Mutating a helical minibinder against HypC

The surface covered by the binder was mostly a helical stretch of the target, where leucines and methionines lay among aspartates and glutamates, together with a neighboring patch of strand and loop. The target was the hydrogenase assembly protein HypC from the Bacteroidota/Chlorobiota group. Nothing here was measured; every structure and outcome was computed.

Target sequence: MCLAVPGKVISIDQTDPEMKMAKVNFSGIIKDICVQWLPEVKEGDYVLAHVGMALNILDEKDAKETLELLREMGELDAEMGRDAW

Starting binder, 94 residues: HLSPEERRRQRRIIRRIRRIIRRLRRLIRRIDRQADREPAGKYFGLLMVLIWIIMHLIRRLQQLEDPEVEEAMREVMEVYRLVMRVMAKVIRKQ

Structure prediction before any mutation:
Amino acid sequence: MCLAVPGKVISIDQTDPEMKMAKVNFSGIIKDICVQWLPEVKEGDYVLAHVGMALNILDEKDAKETLELLREMGELDAEMGRDAW
Amino acid sequence: HLSPEERRRQRRIIRRIRRIIRRLRRLIRRIDRQADREPAGKYFGLLMVLIWIIMHLIRRLQQLEDPEVEEAMREVMEVYRLVMRVMAKVIRKQ
């Protein structure tokens, strides 16, 4: 099960109006994400991405809190051992 | 019986879990308020992420034996009920 992950939009490439692409930073890892369904997206926005596609724009505070929660979950797993679930 | 070292480790882990639960509660309550003021459909994916986190915490708590697990379990179940209410609201407003 792939989990949807918040990421920050770094740049947007609109040269192809039928396939708008963005470079999105996922906690230091930059990936190319299709943003075709989000015509209002701008650099600096946070998006929720799944399977190479941006699903929606997130409130910045919500995105940052979600990312912090995910970071803390990773630290918990490191302390308790992998794959306890 | 847990050794003193293992009991200290488990208490440290439980404190971390309870901090995560408090952060979850705050974020879910924030989403709840935002869903009243704007199109609610945008929160579905985020709420699914938070539900996943809650279920993971429940599974982690079930791996611990310290008596403080009971309090932490009650706390996470309250947050679980909260997120399910918020999700139901978001789905109803779709």
């Amino acid at each position: 099960m792939c989990l949807a992950v918040p990421g920050k939009v770094i740049s947007i490439d609109q040269t192809d109006p039928e396939m708008k692409m963005a470079k999105v930073n996922f906690s230091g890892i930059i990936k190319d994400i299709c943003v075709q369904w989000l015509p209002e997206v701008k650099e600096g926005d946070y998006v929720l991405a799944h399977v190479g596609m941006a699903l929606n724009i997130l409130d910045e505070k919500d995105a940052k809190e979600t990312l912090e929660l995910l970071r803390e979950m990773g630290e918990l797993d490191a302390e308790m051992g992998r794959d306890a679930w | 019986h847990l050794s003193p070292e293992e009991r200290r480790r488990q208490r440290r882990i439980i404190r971390r879990i309870r901090r995560i639960i408090r952060r979850l509660r705050r974020l879910i309550r924030r989403i709840d308020r935002q869903a009243d003021r704007e199109p609610a459909g945008k929160y579905f994916g985020l709420l699914m992420v938070l539900i996943w986190i809650i279920m993971h915490l429940i599974r982690r708590l079930q791996q611990l034996e310290d008596p403080e697990v009971e309090e932490a379990m009650r706390e996470v179940m309250e947050v679980y009920r909260l997120v399910m209410r918020v999700m139901a609201k978001v789905i109803r407003k779709q």

The binder's first helix set arginines against the target's acidic residues from Asp59 to Glu79, while its second covered nonpolar target residues such as Leu3, Leu70 and Met73. Each mutant was made from the best design so far and compared with it. Mutated positions always belonged to the binder.

The first mutant was p.Arg30Pro/p.Lys42Ile/p.Leu64Ala. Arg30 in helix 1 had formed salt bridges with target Asp59 and Asp62, Lys42 in helix 2 had made a backbone hydrogen bond with target Asn56, and Leu64 in a loop had touched target Met80. The mutations left the predicted hold on the target far looser. No reliable binding arrangement emerged. Proline may have distorted the helix besides removing a charge.

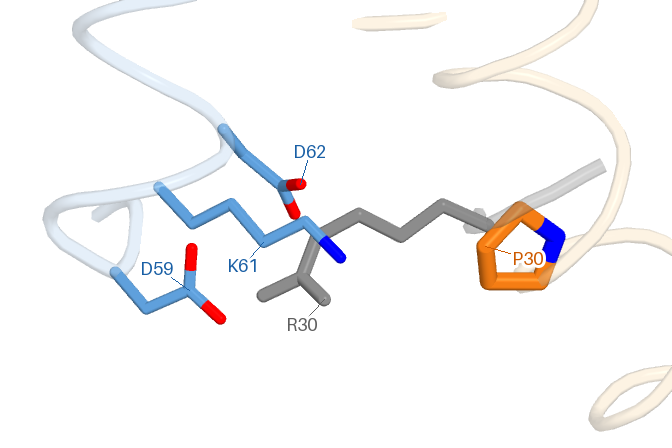
The p.Arg30Pro site, with the old side chain gray, the new one orange, and target Asp59, Lys61 and Asp62 blue. Here and below, any dashes link polar atoms that lie close in one sampled model; some don't hold up in repeat predictions, and the text doesn't count them.

In p.Leu27Arg/p.Gln34Asn/p.His56Leu, Leu27 of helix 1 had rested against target Asp62, Glu65 and Thr66, while Gln34 and His56 had hydrogen-bonded to target Asp62 and Asp77, respectively. The complex was predicted to form far less readily. The binder could not be placed with confidence, so contacts offered no explanation.

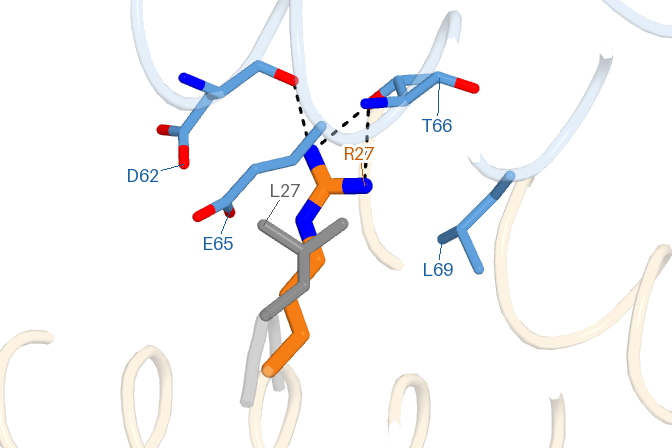
The p.Leu27Arg site with target Asp62, Glu65, Thr66 and Leu69.

The mutant p.Gln34Lys/p.Leu57Val/p.Arg60Leu changed the glutamine beside target Asp62 and two helix 2 residues. Leu57 had touched target Met73, and Arg60 had paired with target Asp77 while lying along Met80. This binder was a stronger predicted hit, and all three mutations were carried forward. Lys34 formed a salt bridge with target Asp62, Val57 stayed on target Met73, and Leu60 met target Leu76 and Met80. Matching charge to the acidic end and leucine to the nonpolar patch plausibly helped, though no mutation was tested alone.

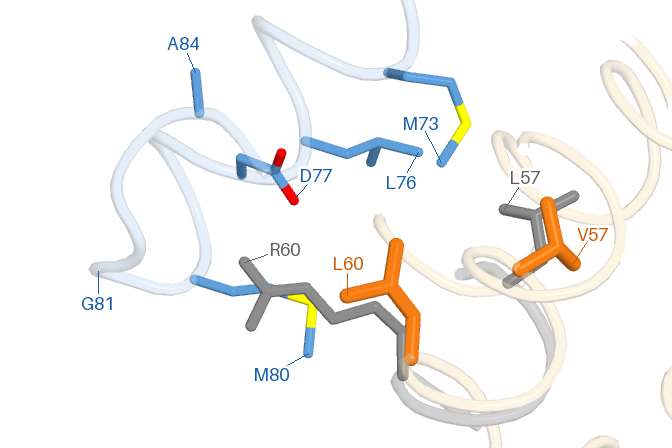
The p.Arg60Leu/p.Leu57Val sites with target Met73, Leu76, Asp77 and Met80.

In p.Arg12Asn/p.Ile13Met/p.Leu24Glu, all on helix 1, Arg12 had grazed target Glu79, Ile13 had touched target Glu79 and Met80, and Leu24 had met target Leu69. According to the prediction, the mutant bound about as well as the best design so far, and it was not kept. Met13 reached target Leu76 and Met80, while Asn12 and Glu24 made little contact, suggesting that positions 12 and 24 contributed little.

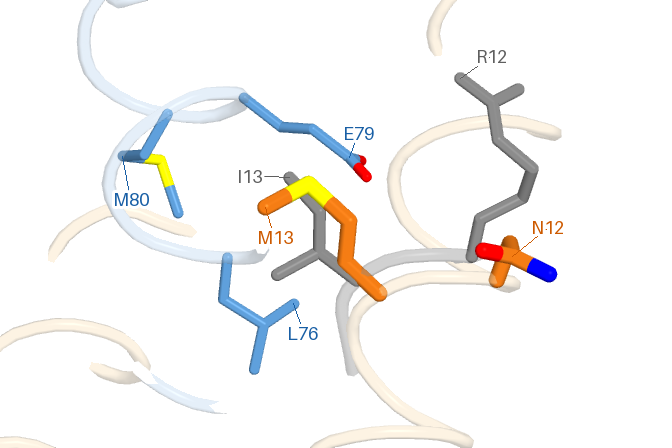
The p.Ile13Met/p.Arg12Asn sites with target Leu76, Glu79 and Met80.

Next came p.Arg23Gln/p.Lys34Arg/p.Ile53Leu. Arg23 had paired with target Glu68 and Glu72, and Lys34 with target Asp62, while Ile53 in helix 2 had sat against target Leu70 and Met73. Swapped in, the mutations impaired predicted binding. Arg34 bridged to target Asp59 and Asp62 and Leu53 kept its partners, but Gln23 touched only target Leu69, and binder Ile20 and Val57 lost target Met73. Either lost charge or disturbed packing could have been responsible.

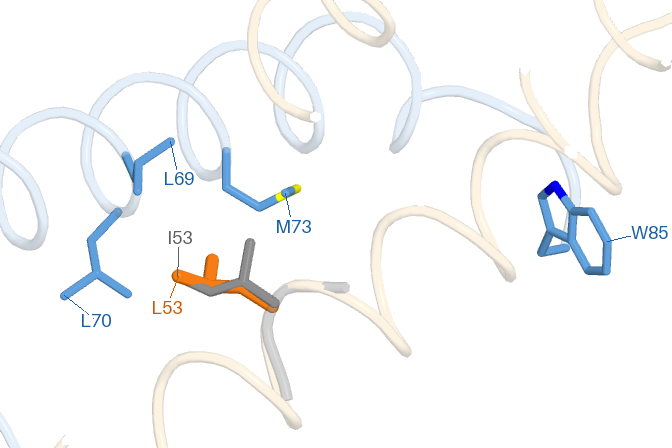
The p.Ile53Leu site with target Leu69, Leu70, Met73 and Trp85.

The single mutation p.Arg23Lys replaced the same partner of target Glu68 and Glu72. Of the mutant and the best design so far, neither was clearly the better predicted binder, so arginine stayed. Lys23 paired with target Glu72 and leaned on Leu69, suggesting that either positive side chain served here.

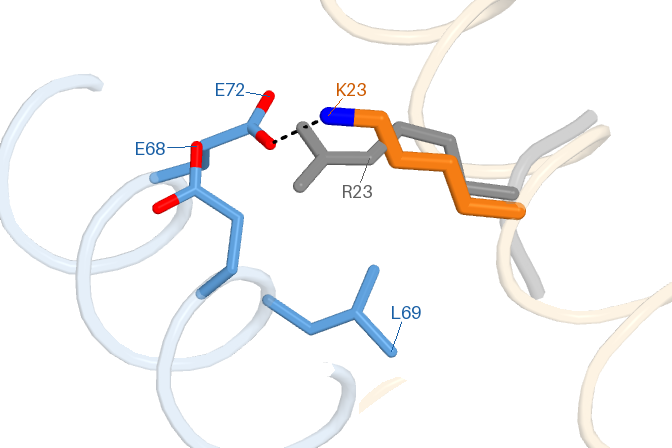
The p.Arg23Lys site with target Glu68, Leu69 and Glu72.

With p.Arg81Gly, a helix 3 residue that had no lasting target contact was replaced. The mutation left the predicted hold tighter and was carried forward. Gly81 did not engage the target either, so contacts did not explain the gain.

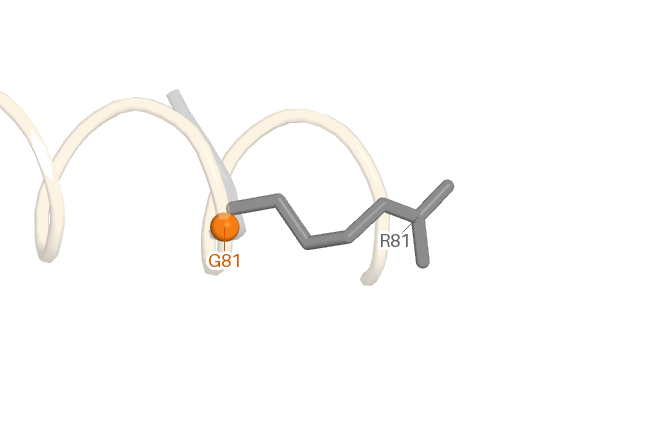
The p.Arg81Gly site, with no target residue near enough to draw.

In p.Tyr43Phe/p.His56Lys/p.Ile58Arg, all on helix 2, Tyr43 had brushed target Asp62, His56 had touched target Met73 and hydrogen-bonded to Asp77, and Ile58 had lacked a regular partner. The complex was expected to form far less readily. Lys56 nevertheless gained a salt bridge with target Asp77, while Phe43 and Arg58 made no stable contact. The charge beside target Met73 may have been costly, or Arg58 may have unsettled the binder's fold.

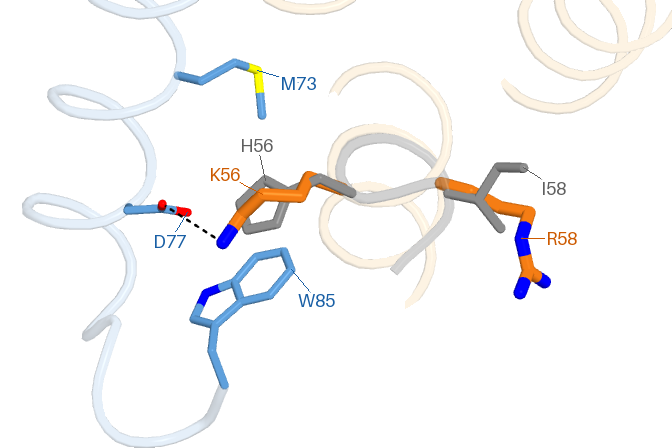
The p.His56Lys/p.Ile58Arg sites with target Met73, Asp77 and Trp85.

In p.Ile20Val/p.Gly45Asn/p.Gln63Glu, Ile20 of helix 1 had touched target Glu72 and Met73. On helix 2, Gly45 had just reached target Leu48, and Gln63 had met target Met80. This binder was a stronger predicted hit and became the best design so far. Asn45 lay against target Leu55 and hydrogen-bonded to Asn56, whereas Val20 and Glu63 made less contact than their predecessors. The new attachment to the target's strand was a plausible cause, although it was not isolated.

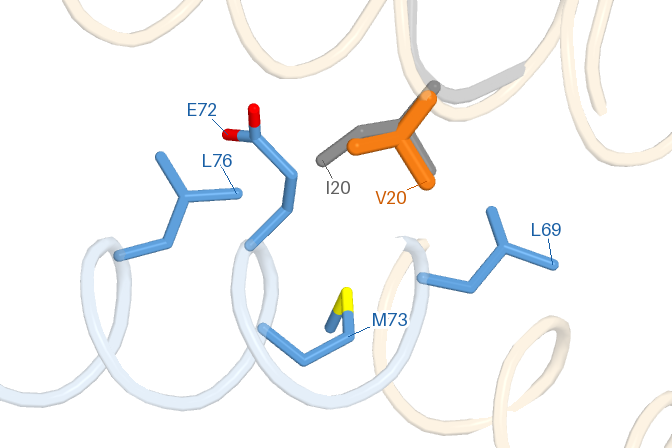
The p.Ile20Val site with target Leu69, Glu72, Met73 and Leu76.

The mutation p.Val49Ala shortened a helix 2 residue that had covered target Leu3 and Ala4. According to the prediction, the mutant bound worse. Alanine scarcely reached either residue, so valine's extra methyl groups probably supplied useful nonpolar contact with this loop.

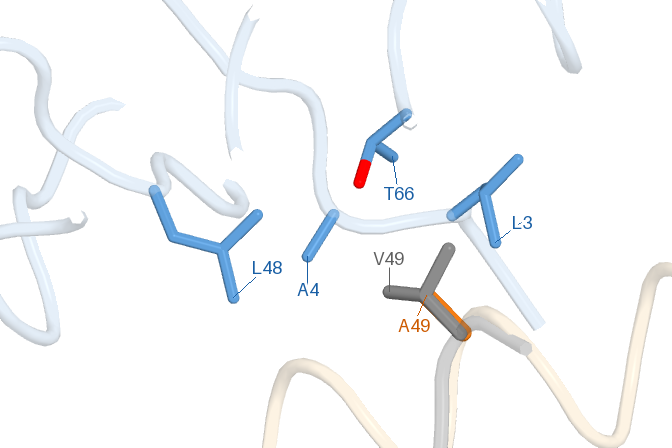
The p.Val49Ala site with target Leu3, Ala4, Leu48 and Thr66.

In p.Arg12Lys/p.Leu24Lys/p.Leu60Val, Arg12 had skimmed target Glu79, Leu24 had touched target Leu69, and Leu60 had covered target Leu76 and Met80. Introduced together, the mutations severely impaired predicted binding. No dependable model of the complex resulted. Since positions 12 and 24 had tolerated other changes, the shorter reach of Val60 was a reasonable suspect, though the lysines were not cleared.

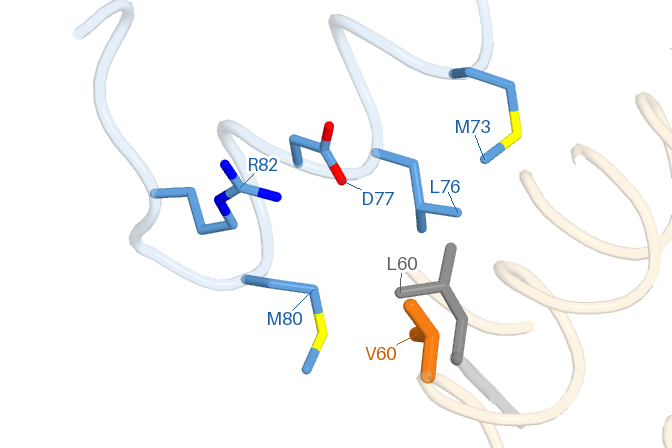
The p.Leu60Val site with target Met73, Leu76, Asp77 and Met80.

The mutant p.Arg23Lys/p.Phe44Met/p.His56Met replaced Arg23, by then paired with target Glu65; Phe44, which had no consistent partner; and His56, beside target Met73 and Asp77. Neither it nor the best design so far was the better predicted binder, and it was set aside. Lys23 bridged to target Glu68 and Glu72, Met44 stayed unengaged, and Met56 only grazed target Met73. The histidine's hydrogen bond appeared dispensable.

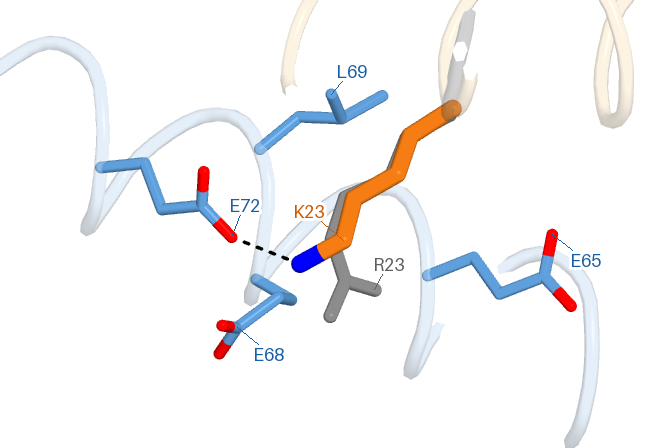
The p.Arg23Lys site with target Glu65, Glu68, Leu69 and Glu72.

In p.Val20Asn/p.Asn45Gln/p.Leu46Trp, Val20 had touched target Glu72, Asn45 had engaged target Leu55 and Asn56, and Leu46 had rested on target Leu58 and Thr66. The mutations left the modelled hold far looser. Asn20 and Trp46 gained hydrogen bonds to target Glu72 and Thr66, respectively, but Gln45 made none to target Asn56. That loss, tryptophan's bulk, or polar Asn20 against target Leu69 and Met73 may have outweighed the gains.

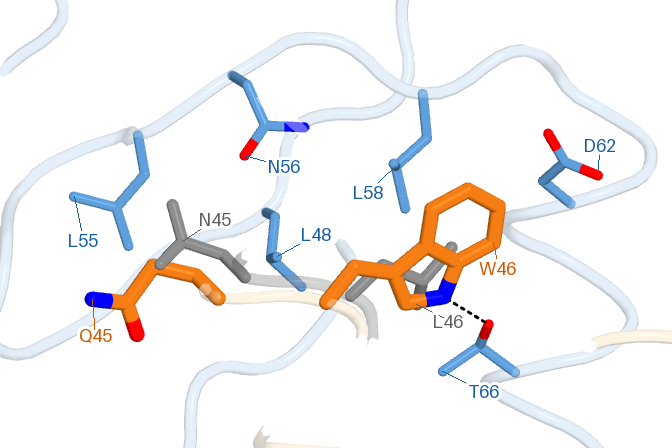
The p.Leu46Trp/p.Asn45Gln sites with target Leu55, Asn56, Leu58, Asp62 and Thr66.

The mutant p.Arg12Asn/p.Asn45Gln/p.Leu46Val changed the same helix 2 pair, facing target Leu55, Asn56, Leu58 and Thr66, and the arginine near target Glu79. Its complex was predicted to form far less readily. Gln45 again missed the bond to target Asn56, Val46 lost target Thr66, and Asn12 had no steady partner. Because Asn12 had been tolerated earlier, the fit at positions 45 and 46 was the likelier cause.

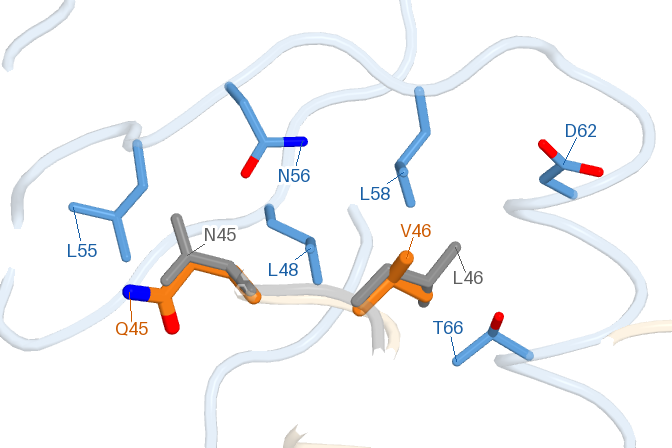
The p.Leu46Val/p.Asn45Gln sites with target Leu55, Asn56, Leu58 and Thr66.

In p.Ile13Leu/p.Pro39Asp/p.Tyr80Arg, Ile13 had touched target Glu79 and Met80, while Pro39 in a loop and Tyr80 in helix 3 had no persistent target contact. This binder was a weaker predicted hit. Leu13 kept the same partners, but binder Arg23 lost its bridge to target Glu65, and binder Lys42 its bond to target Asn56. An indirect effect through the binder's shape was possible.

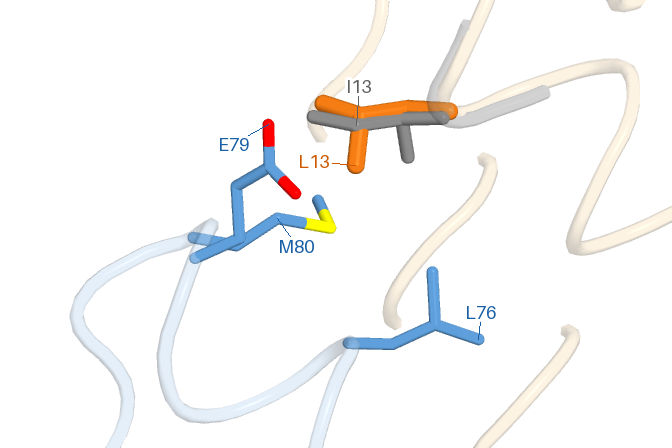
The p.Ile13Leu site with target Leu76, Glu79 and Met80.

In p.Arg9Glu/p.Leu24Ala/p.Leu27Arg, on helix 1, Arg9 had hydrogen-bonded to the backbone of target Glu79, Leu24 had met target Leu69, and Leu27 had lain across target Asp62 and Glu65. According to the prediction, the mutant bound far worse. Glu9 put a negative charge near target Glu79, and Ala24 hardly reached target Leu69. Repulsion and reduced nonpolar contact may have outweighed the new salt bridge from Arg27 to target Asp62.

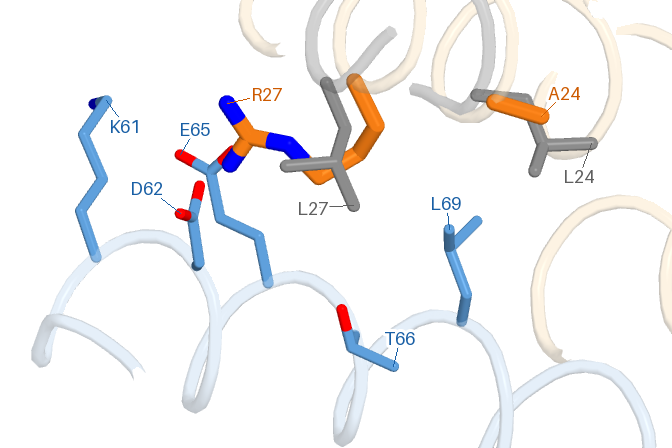
The p.Leu27Arg/p.Leu24Ala sites with target Asp62, Glu65, Thr66 and Leu69.

On its own, p.His56Met replaced the histidine against target Met73 and Asp77. The swap did not appreciably alter predicted binding and was not retained. Met56 only brushed target Met73, further evidence that the hydrogen bond to target Asp77 was not essential.

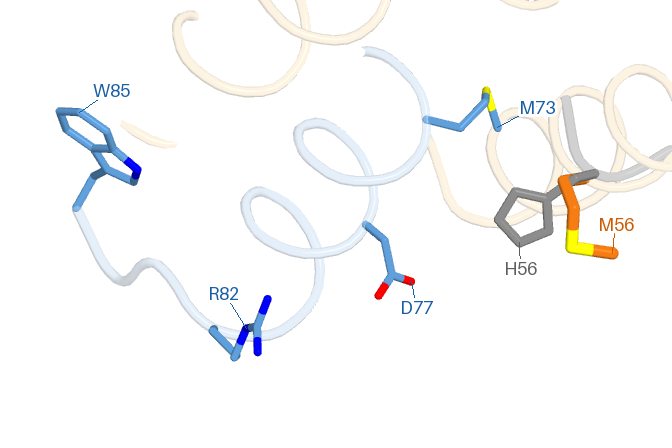
The p.His56Met site with target Met73, Asp77, Arg82 and Trp85.

The mutation p.Lys34His replaced a lysine paired with target Asp59 and Asp62. Of the two designs, neither was the better predicted binder, and lysine stayed. His34 made only slight contact with target Asp59. Binder Arg30, which paired with the same aspartates, perhaps made the lost bridges redundant.

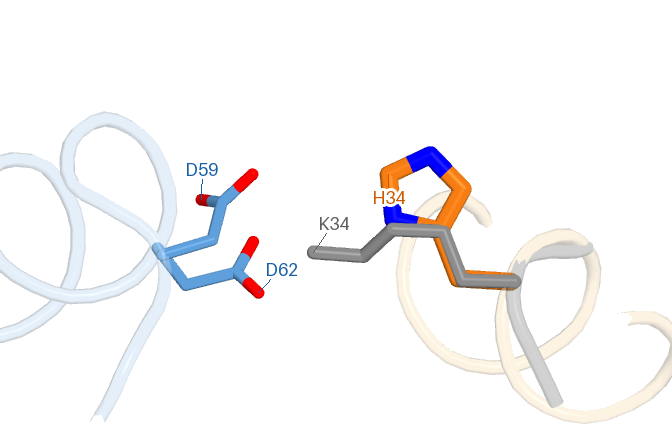
The p.Lys34His site with target Asp59 and Asp62.

In p.Arg9His/p.Asn45Leu/p.Ile53Trp, Arg9 had bonded to the backbone of target Glu79, Asn45 had bonded to target Asn56, and Ile53 had covered target Leu70 and Met73. The mutations left the predicted hold far looser. His9 still touched target Glu79 and Leu45 met target Ala4, Leu48 and Leu55, but the hydrogen bonds were gone. Trp53 spread over target Thr66, Leu69, Leu70 and Trp85 and left Met73. Lost polar contacts or crowding by the large ring could have explained the result.

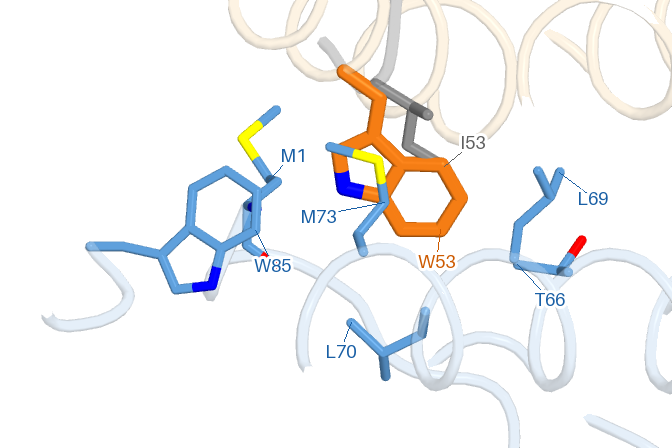
The p.Ile53Trp site with target Thr66, Leu69, Leu70, Met73 and Trp85.

The best design overall carried p.Ile20Val/p.Gln34Lys/p.Gly45Asn/p.Leu57Val/p.Arg60Leu/p.Gln63Glu/p.Arg81Gly and was predicted to bind far better than the starting binder, with a confidently modelled interface.

Final sequence: HLSPEERRRQRRIIRRIRRVIRRLRRLIRRIDRKADREPAGKYFNLLMVLIWIIMHVIRLLQELEDPEVEEAMREVMEVYGLVMRVMAKVIRKQ

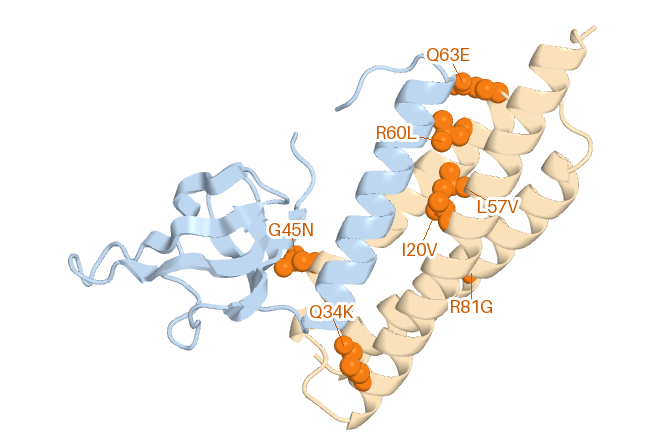
The final complex, with the target pale blue, the binder pale orange and side chains that differ from the start as orange spheres.

The predictions favored medium-sized nonpolar side chains along binder helix 2: Leu46 against target Leu58 and Thr66, Val49 against target Leu3 and Ala4, Ile53 and Val57 around target Met73, and Leu60 against target Leu76 and Met80. Of these, only Val49 was tested alone. Beside the target's strand they favored binder Asn45, hydrogen-bonded to target Asn56. On helix 1, the favored design kept nonpolar Ile13, Ile17 and Leu27, with positive side chains at 16, 19, 23 and 30 facing the target's acids. Lysine at 23, histidine at 34 and methionine at 56 were each tolerated.

The predictions disfavored alanine at binder position 49. Less certainly, because the mutations came in groups, they disfavored valine at 46 or 60, tryptophan at 46 or 53, glutamine or leucine at 45, glutamate at 9, proline at 30, and positive charge at 27 or 56. Overall they favored a closely fitted nonpolar center bordered by complementary charge, and an added salt bridge did not guarantee a predicted gain.